# A two-helix minibinder against an actinomycete SRPBCC domain-containing protein

Target sequence: MTIVHDDHPTPDGPTPASTRHVTRVAAPTERVFWAFVNLDLVKPKDHNLLEVPIEETVVEPRPGGAILDRGTDGSTCHWGTVETFEPPHRFAFRWHIGPDWQVSADPGRSSLVDVRFEPEGDGTLVTLTHLELDRHGEDWEDLRRSVDTDNGWPLYLARLEAAATADGDA

Starting binder, 76 residues: PPAWTEAYRGMSEEEYVRATMRYFRDERERYWRLVEEVEASDGGDEEERERRLRYYRRRLERLAEYAEAFRAWLEQ

Backbone model:
């Protein structure tokens, strides 16, 4: 038995300051891509930096577009910025939330979330790679650990699958 | 690069565009029906009804914006 731990060549493979999550969604690629871009369906409402409940998570789907939570009182939290928008196969954005769970005012203290969507049979292979986590500075490893828990990216991807498949007519 | 061919399971560009616009149409129809169901409902908390209507209507608005963004991307 061979145990593989970063020994195989992979494109954009994990580095210490990165993490990667792969899942298969039983839906066509265009459906899966737009369900992810529509982050309001994917991001849990209790992942909330506002002082009020989140009413909507909004993505402006273009390079440089804002990714923000809008609160029930009209307040906003601009926690991401679109970097790459290439439907239906690639959506990438800067992640501005540091390990202290605050949005940094310094644009250099951000990491990159790169999501790729590839057809695989009747479904879609989704590869989410969160890169450059060390750009957040002190305690960046805590952020990587947090997004790797069942409450982090795995939860986002489970919600994506639900959004892309649960309404196939039901 | 032949991105649209491989990424889209061998669809032509026209087939890909049609599939994507059909997705947006179907999703908008789904949320429109949800609005109708809430509007026809006579049960529940009035605050909850208003919250659900606001949410579904925002989804309709967002889907229209995303369809427009897709069209804009095609023109690049």

The site on this SRPBCC domain-containing protein combined a nonpolar patch (Trp34, Val37, Pro61, Phe85, Pro87 and Pro88) with an acidic flank (Asp40, Glu55 and Glu56). The starting binder presented aromatic side chains to the patch and arginines to the flank.

All structures and effects came from computational prediction, with nothing measured in a laboratory. Each step mutated the binder and was compared with the template, the best design up to that point.

## Step 1: phenylalanine 24 to tyrosine, tyrosine 66 to phenylalanine

Binder Phe24 rested on target Trp34, while binder Tyr66 lay against Trp34, Val37, Asn38 and Pro61. The pair of mutations was predicted to diminish binding sharply, leaving no reliable placement. A hydroxyl added at position 24 may have suited the nonpolar contact poorly, but neither mutation was tested alone.

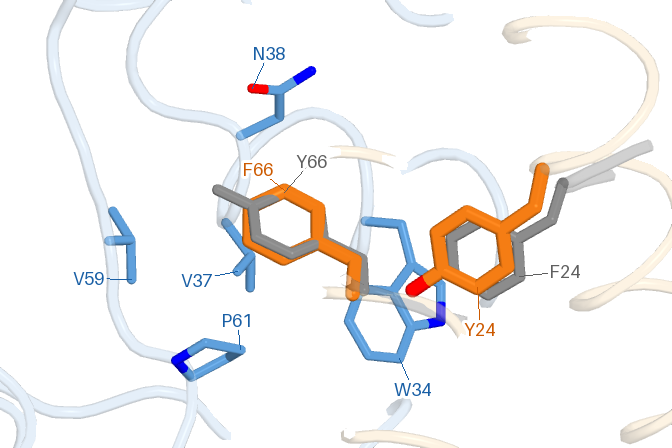
Binder Tyr66 to phenylalanine and Phe24 to tyrosine near target Trp34, Val37 and Pro61, with old side chains gray, new ones orange and target residues blue. Only one of the repeated predictions is pictured each time, with dashes for its possible hydrogen bonds; the text counts only contacts that most of the models share.

## Step 2: arginine 59 to lysine, arginine 62 to isoleucine, phenylalanine 70 to tyrosine

Binder Arg59 hydrogen-bonded to target Asn38 and paired with Asp40. Binder Arg62 paired with target Glu56, and binder Phe70 touched target Trp34 and Pro87. The modelled interface deteriorated severely, and its geometry became uncertain. Disturbing polar and nonpolar contacts together may have been too much.

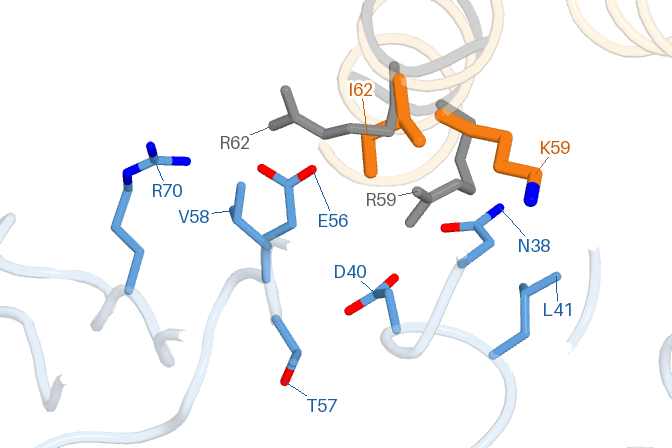
Binder Arg59 to lysine and Arg62 to isoleucine, overlaid on the template's pose near target Asn38, Asp40 and Glu56.

## Step 3: arginine 9 to threonine, tyrosine 23 to lysine, tyrosine 66 to tryptophan

Binder Arg9 grazed target Pro119, binder Tyr23 leaned on target Arg31 and Trp34, and binder Tyr66 occupied the nonpolar patch. Predicted binding fell steeply, with no dependable pose. Lysine may have been repelled by target Arg31, and tryptophan may have been too bulky.

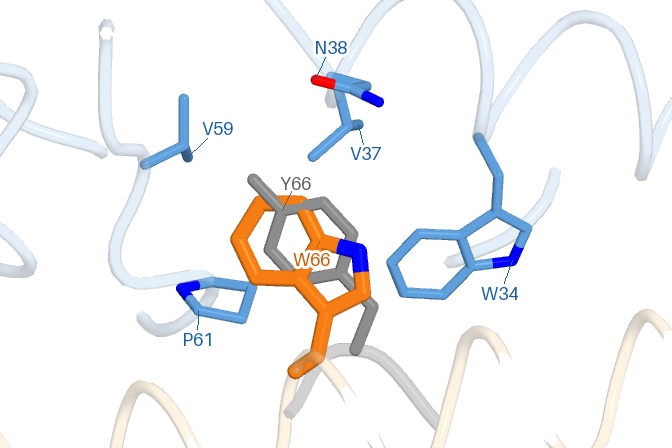
Binder Tyr66 to tryptophan beside target Trp34, Val37, Asn38 and Pro61.

## Step 4: tyrosine 23 to lysine, tryptophan 73 to isoleucine

Binder Tyr23 covered target Arg31 and Trp34. Binder Trp73 spanned target Phe85, Glu86 and Pro87 and hydrogen-bonded to the Phe85 backbone. Again the modelled interface deteriorated greatly, and the binder could not be placed with confidence. Losing two aromatic faces probably mattered, and isoleucine has no counterpart to the indole's hydrogen-bond donor.

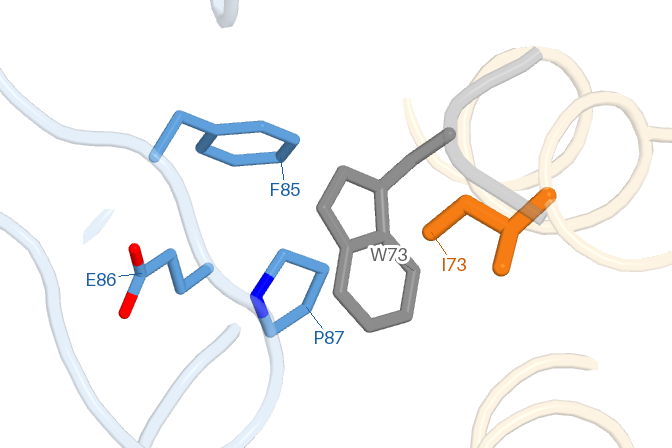
Binder Trp73 to isoleucine, overlaid on the template's pose near target Phe85, Glu86 and Pro87.

## Step 5: tyrosine 23 to serine, arginine 58 to histidine

Binder Tyr23 met target Arg31 and Trp34, and binder Arg58 bridged target Glu55 and Glu56. These mutations were predicted to diminish binding, and the pose was uncertain. Serine offers little packing surface, while histidine, shorter and mostly neutral, was probably a poor partner for the glutamates.

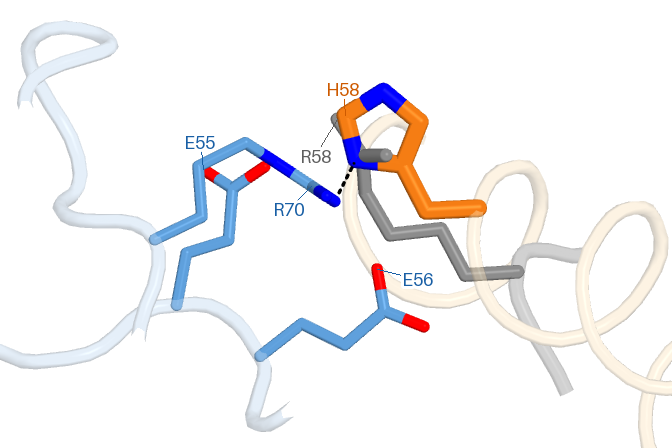
Binder Arg58 to histidine near target Glu55, Glu56 and Arg70.

## Step 6: arginine 59 to glutamine, tyrosine 66 to phenylalanine

Binder Arg59 engaged target Asn38 and Asp40, and binder Tyr66 sat between target Trp34 and Pro61. The modelled interface improved, and this variant became the template.

Gln59 kept the hydrogen bond to target Asn38, and Phe66 kept the tyrosine's packing partners. As the pose shifted, binder Arg62 took over the salt bridge to target Asp40 and moved away from the like-charged target Arg70. Binder Glu27 paired with target Arg31, and binder Trp4 reached target His89. Less crowded positive charge or a more nonpolar ring could explain the gain. Since Phe66 was tolerated here, Tyr24 became the likelier cause of the loss in step 1.

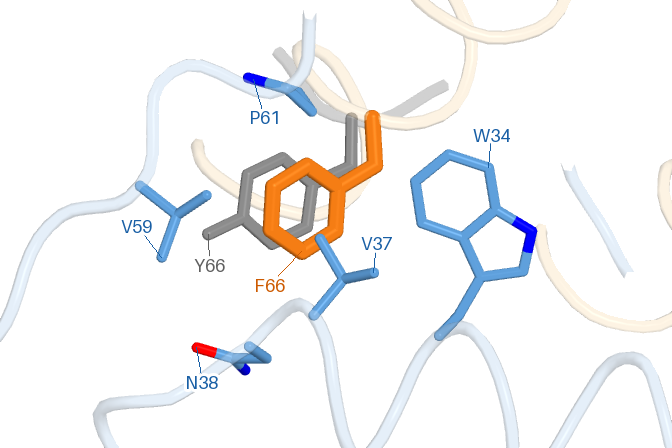
Binder Tyr66 to phenylalanine among target Trp34, Val37, Asn38 and Pro61.

## Step 7: tryptophan 4 to aspartate, arginine 62 to isoleucine

Binder Trp4 touched target His89 and Glu118, while binder Arg62 linked target Asn38, Asp40 and Glu56. A large drop in predicted binding followed, with no trustworthy pose. Aspartate may have been repelled by target Glu118, and no new cation made up for the arginine.

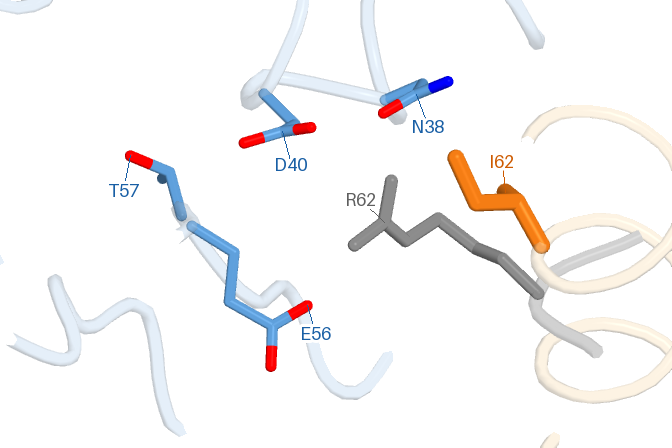
Binder Arg62 to isoleucine near target Asn38, Asp40 and Glu56.

## Step 8: glutamate 27 to aspartate, arginine 30 to glutamate, arginine 58 to glycine

Binder Glu27, Arg30 and Arg58 contacted target Arg31, Asp167 and Glu56, respectively. The modelled interface deteriorated badly. The binder adopted another pose, with Asp27 hydrogen-bonded to target Thr76, Glu30 against target Gly74, and Gly58 lacking a steady partner. Removing two cations likely disfavored the acidic site, and glycine can also loosen a helix.

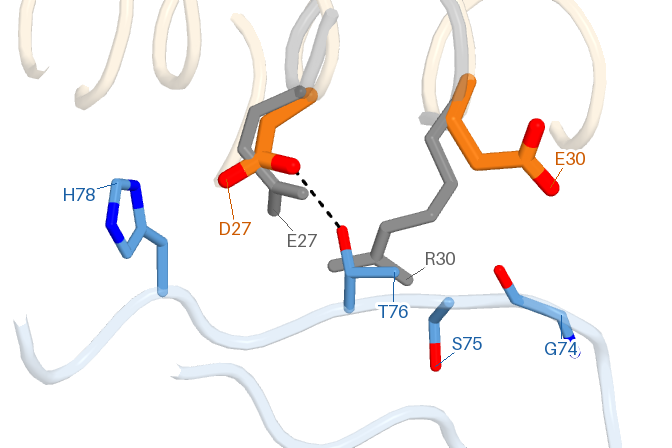
Binder Glu27 to aspartate and Arg30 to glutamate near target Gly74 and Thr76, with the template overlaid on the variant's pose.

## Step 9: tyrosine 8 to alanine, arginine 18 to alanine, phenylalanine 24 to leucine

Binder Tyr8 touched target Pro119, binder Arg18 had no lasting contact, and binder Phe24 met target Trp34. The mutations were predicted to diminish binding greatly. Leu24 still reached Trp34, but Ala8 found no partner. The pose slid, breaking the salt bridges to target Arg31 and Asp40 made by binder Glu27 and Arg62. The two rings may have helped hold the binder in register.

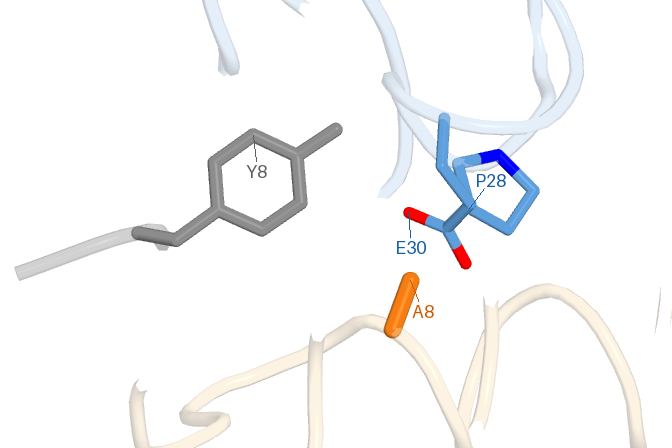
Binder Tyr8 to alanine near target Pro28 and Glu30, with the template overlaid on the variant's pose.

## Step 10: arginine 9 to asparagine, alanine 19 to serine, phenylalanine 66 to alanine

Binder Arg9 had no steady partner, binder Ala19 touched target Glu30, and binder Phe66 covered the nonpolar patch. Predicted binding declined drastically, and no convincing pose emerged. The likeliest cause was the gap left by replacing a central ring with a methyl group.

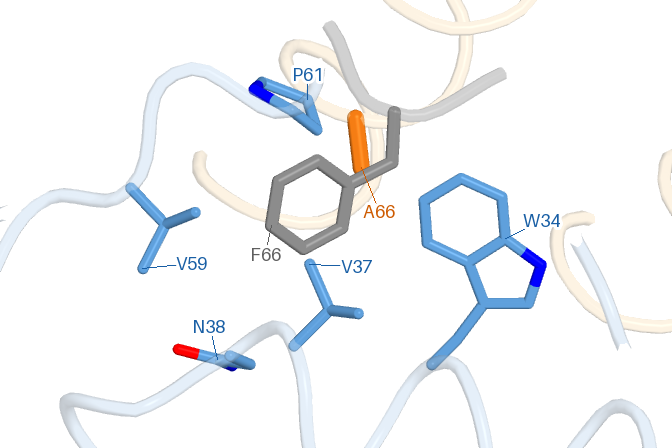
Binder Phe66 to alanine facing target Trp34, Val37 and Pro61.

## Step 11: glutamate 27 to glutamine, phenylalanine 70 to leucine

Binder Glu27 paired with target Arg31, and binder Phe70 spanned target Trp34 and Pro87. The modelled interface deteriorated. Gln27 lost the salt bridge, and Leu70 reached only Trp34. Binder Tyr23 and Trp73 also lost their packing on target Trp34 and Phe85, respectively, suggesting that the ring at position 70 had supported its aromatic neighbors.

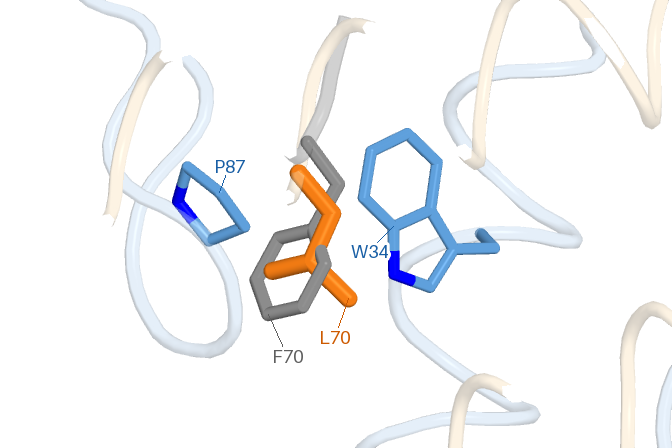
Binder Phe70 to leucine beside target Trp34 and Pro87.

## Step 12: tyrosine 16 to alanine, phenylalanine 24 to tryptophan, tyrosine 31 to glutamine

Binder Tyr16 rested on target Pro88 and binder Phe24 on target Trp34, whereas binder Tyr31 made no regular contact. Together the mutations were predicted to diminish binding severely, and the placement became unreliable. Uncovering the proline or crowding Trp34 could each have contributed.

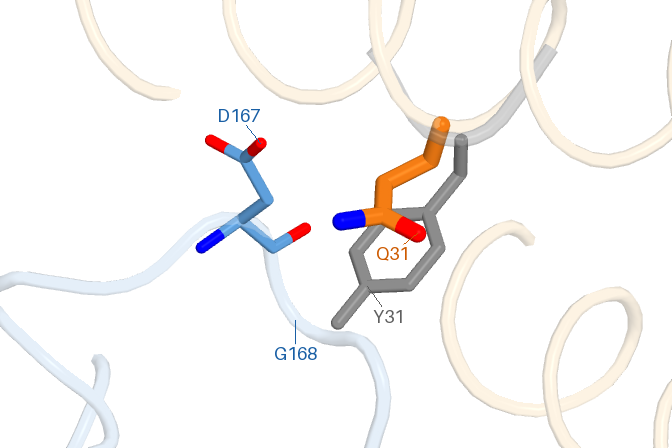
Binder Tyr31 to glutamine, overlaid on the template's pose near target Asp167 and Gly168.

## Step 13: alanine 7 to aspartate, glutamate 61 to arginine, arginine 62 to isoleucine

Binder Ala7 and Glu61 had no steady target partners, while binder Arg62 engaged target Asn38, Asp40 and Glu56. This combination was predicted to boost binding and became the template.

Arg61 formed a salt bridge to target Glu56, Ile62 packed against target Asp40, and Asp7 remained free. Binder Arg58 switched its salt bridge from target Glu56 to Asp40, and binder Tyr55 reached target Leu41, although binder Glu27 released target Arg31. Ile62 had also appeared in steps 2 and 7. Here the neighboring charge reversal probably compensated, supplying a cation and removing an acid near the acidic flank.

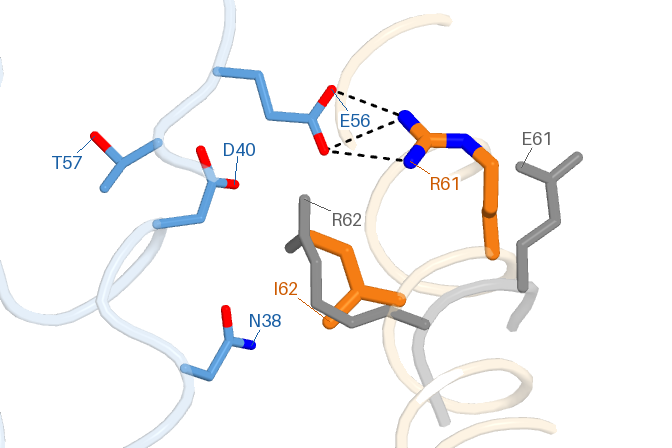
Binder Arg62 to isoleucine and Glu61 to arginine near target Asn38, Asp40 and Glu56.

## Step 14: tyrosine 16 to arginine, alanine 69 to glycine

Binder Tyr16 lay on target Glu30 and Pro88, and binder Ala69 on target Pro61. The modelled interface deteriorated. Arg16 only brushed target Pro88 and His89, Gly69 scarcely reached Pro61, and binder Trp4 left Pro88. Looser packing on both prolines was a plausible cause.

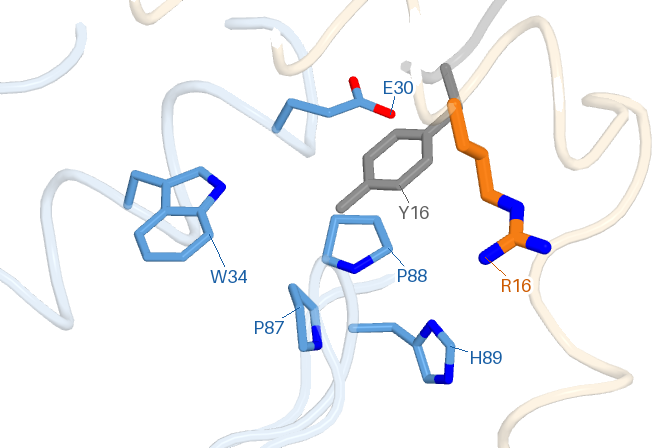
Binder Tyr16 to arginine near target Glu30, Pro88 and His89.

## Step 15: glutamate 13 to methionine, tyrosine 16 to arginine

Binder Glu13 had no stable contact, and binder Tyr16 covered target Glu30 and Pro88. The pair was predicted to diminish binding. Met13 found no partner, Arg16 hydrogen-bonded to target His89, and binder Trp4 again left target Pro88. With Arg16 common to both setbacks, a ring against the proline appeared more useful than the new hydrogen bond.

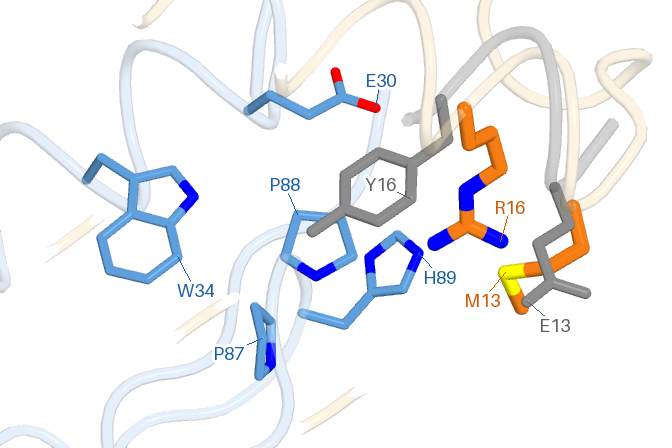
Binder Tyr16 to arginine and Glu13 to methionine, shown with target Glu30, Pro88 and His89.

## The best design

The step 13 design was best overall, with a confidently modelled interface and predicted binding far above the start. It carried Gln59 and Phe66 from step 6, together with Asp7, Arg61 and Ile62.

Final sequence: PPAWTEDYRGMSEEEYVRATMRYFRDERERYWRLVEEVEASDGGDEEERERRLRYYRRQLRILAEFAEAFRAWLEQ

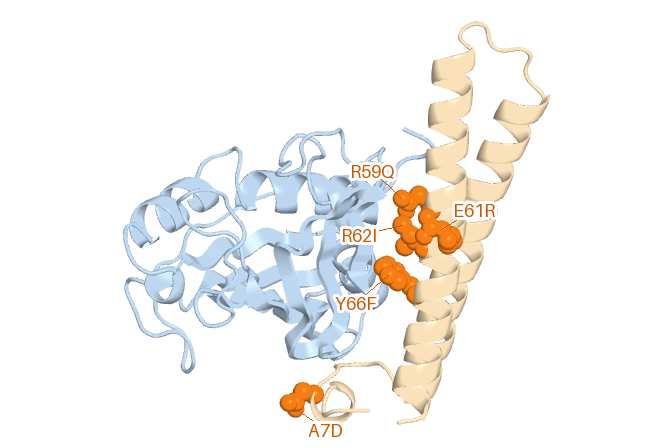
The final complex, with the target pale blue, the binder pale orange and side chains that differ from the start as orange spheres.

## What the target wants

The predictions favor an aromatic cluster around target Trp34: binder Tyr23, Phe24, Phe66 and Phe70. Binder Trp73 extends it with packing and a backbone hydrogen bond at target Phe85. Binder Trp4, Tyr8 and Tyr16 cover target Pro88, and binder Ala69 fits against target Pro61.

On the acidic flank, they favor arginines at binder positions 54, 58 and 61, facing target Asp40, Glu55 and Glu56. Neutral glutamine at 59 supplies hydrogen bonds, and isoleucine at 62 was favored only in the design that also gained Arg61.

They argue against shrinking the interface rings, enlarging those at 24 and 66, adding a hydroxyl at 24 or 70, and removing cations from the flank without a nearby substitute. Because every step combined mutations, these preferences for individual positions remain inferences.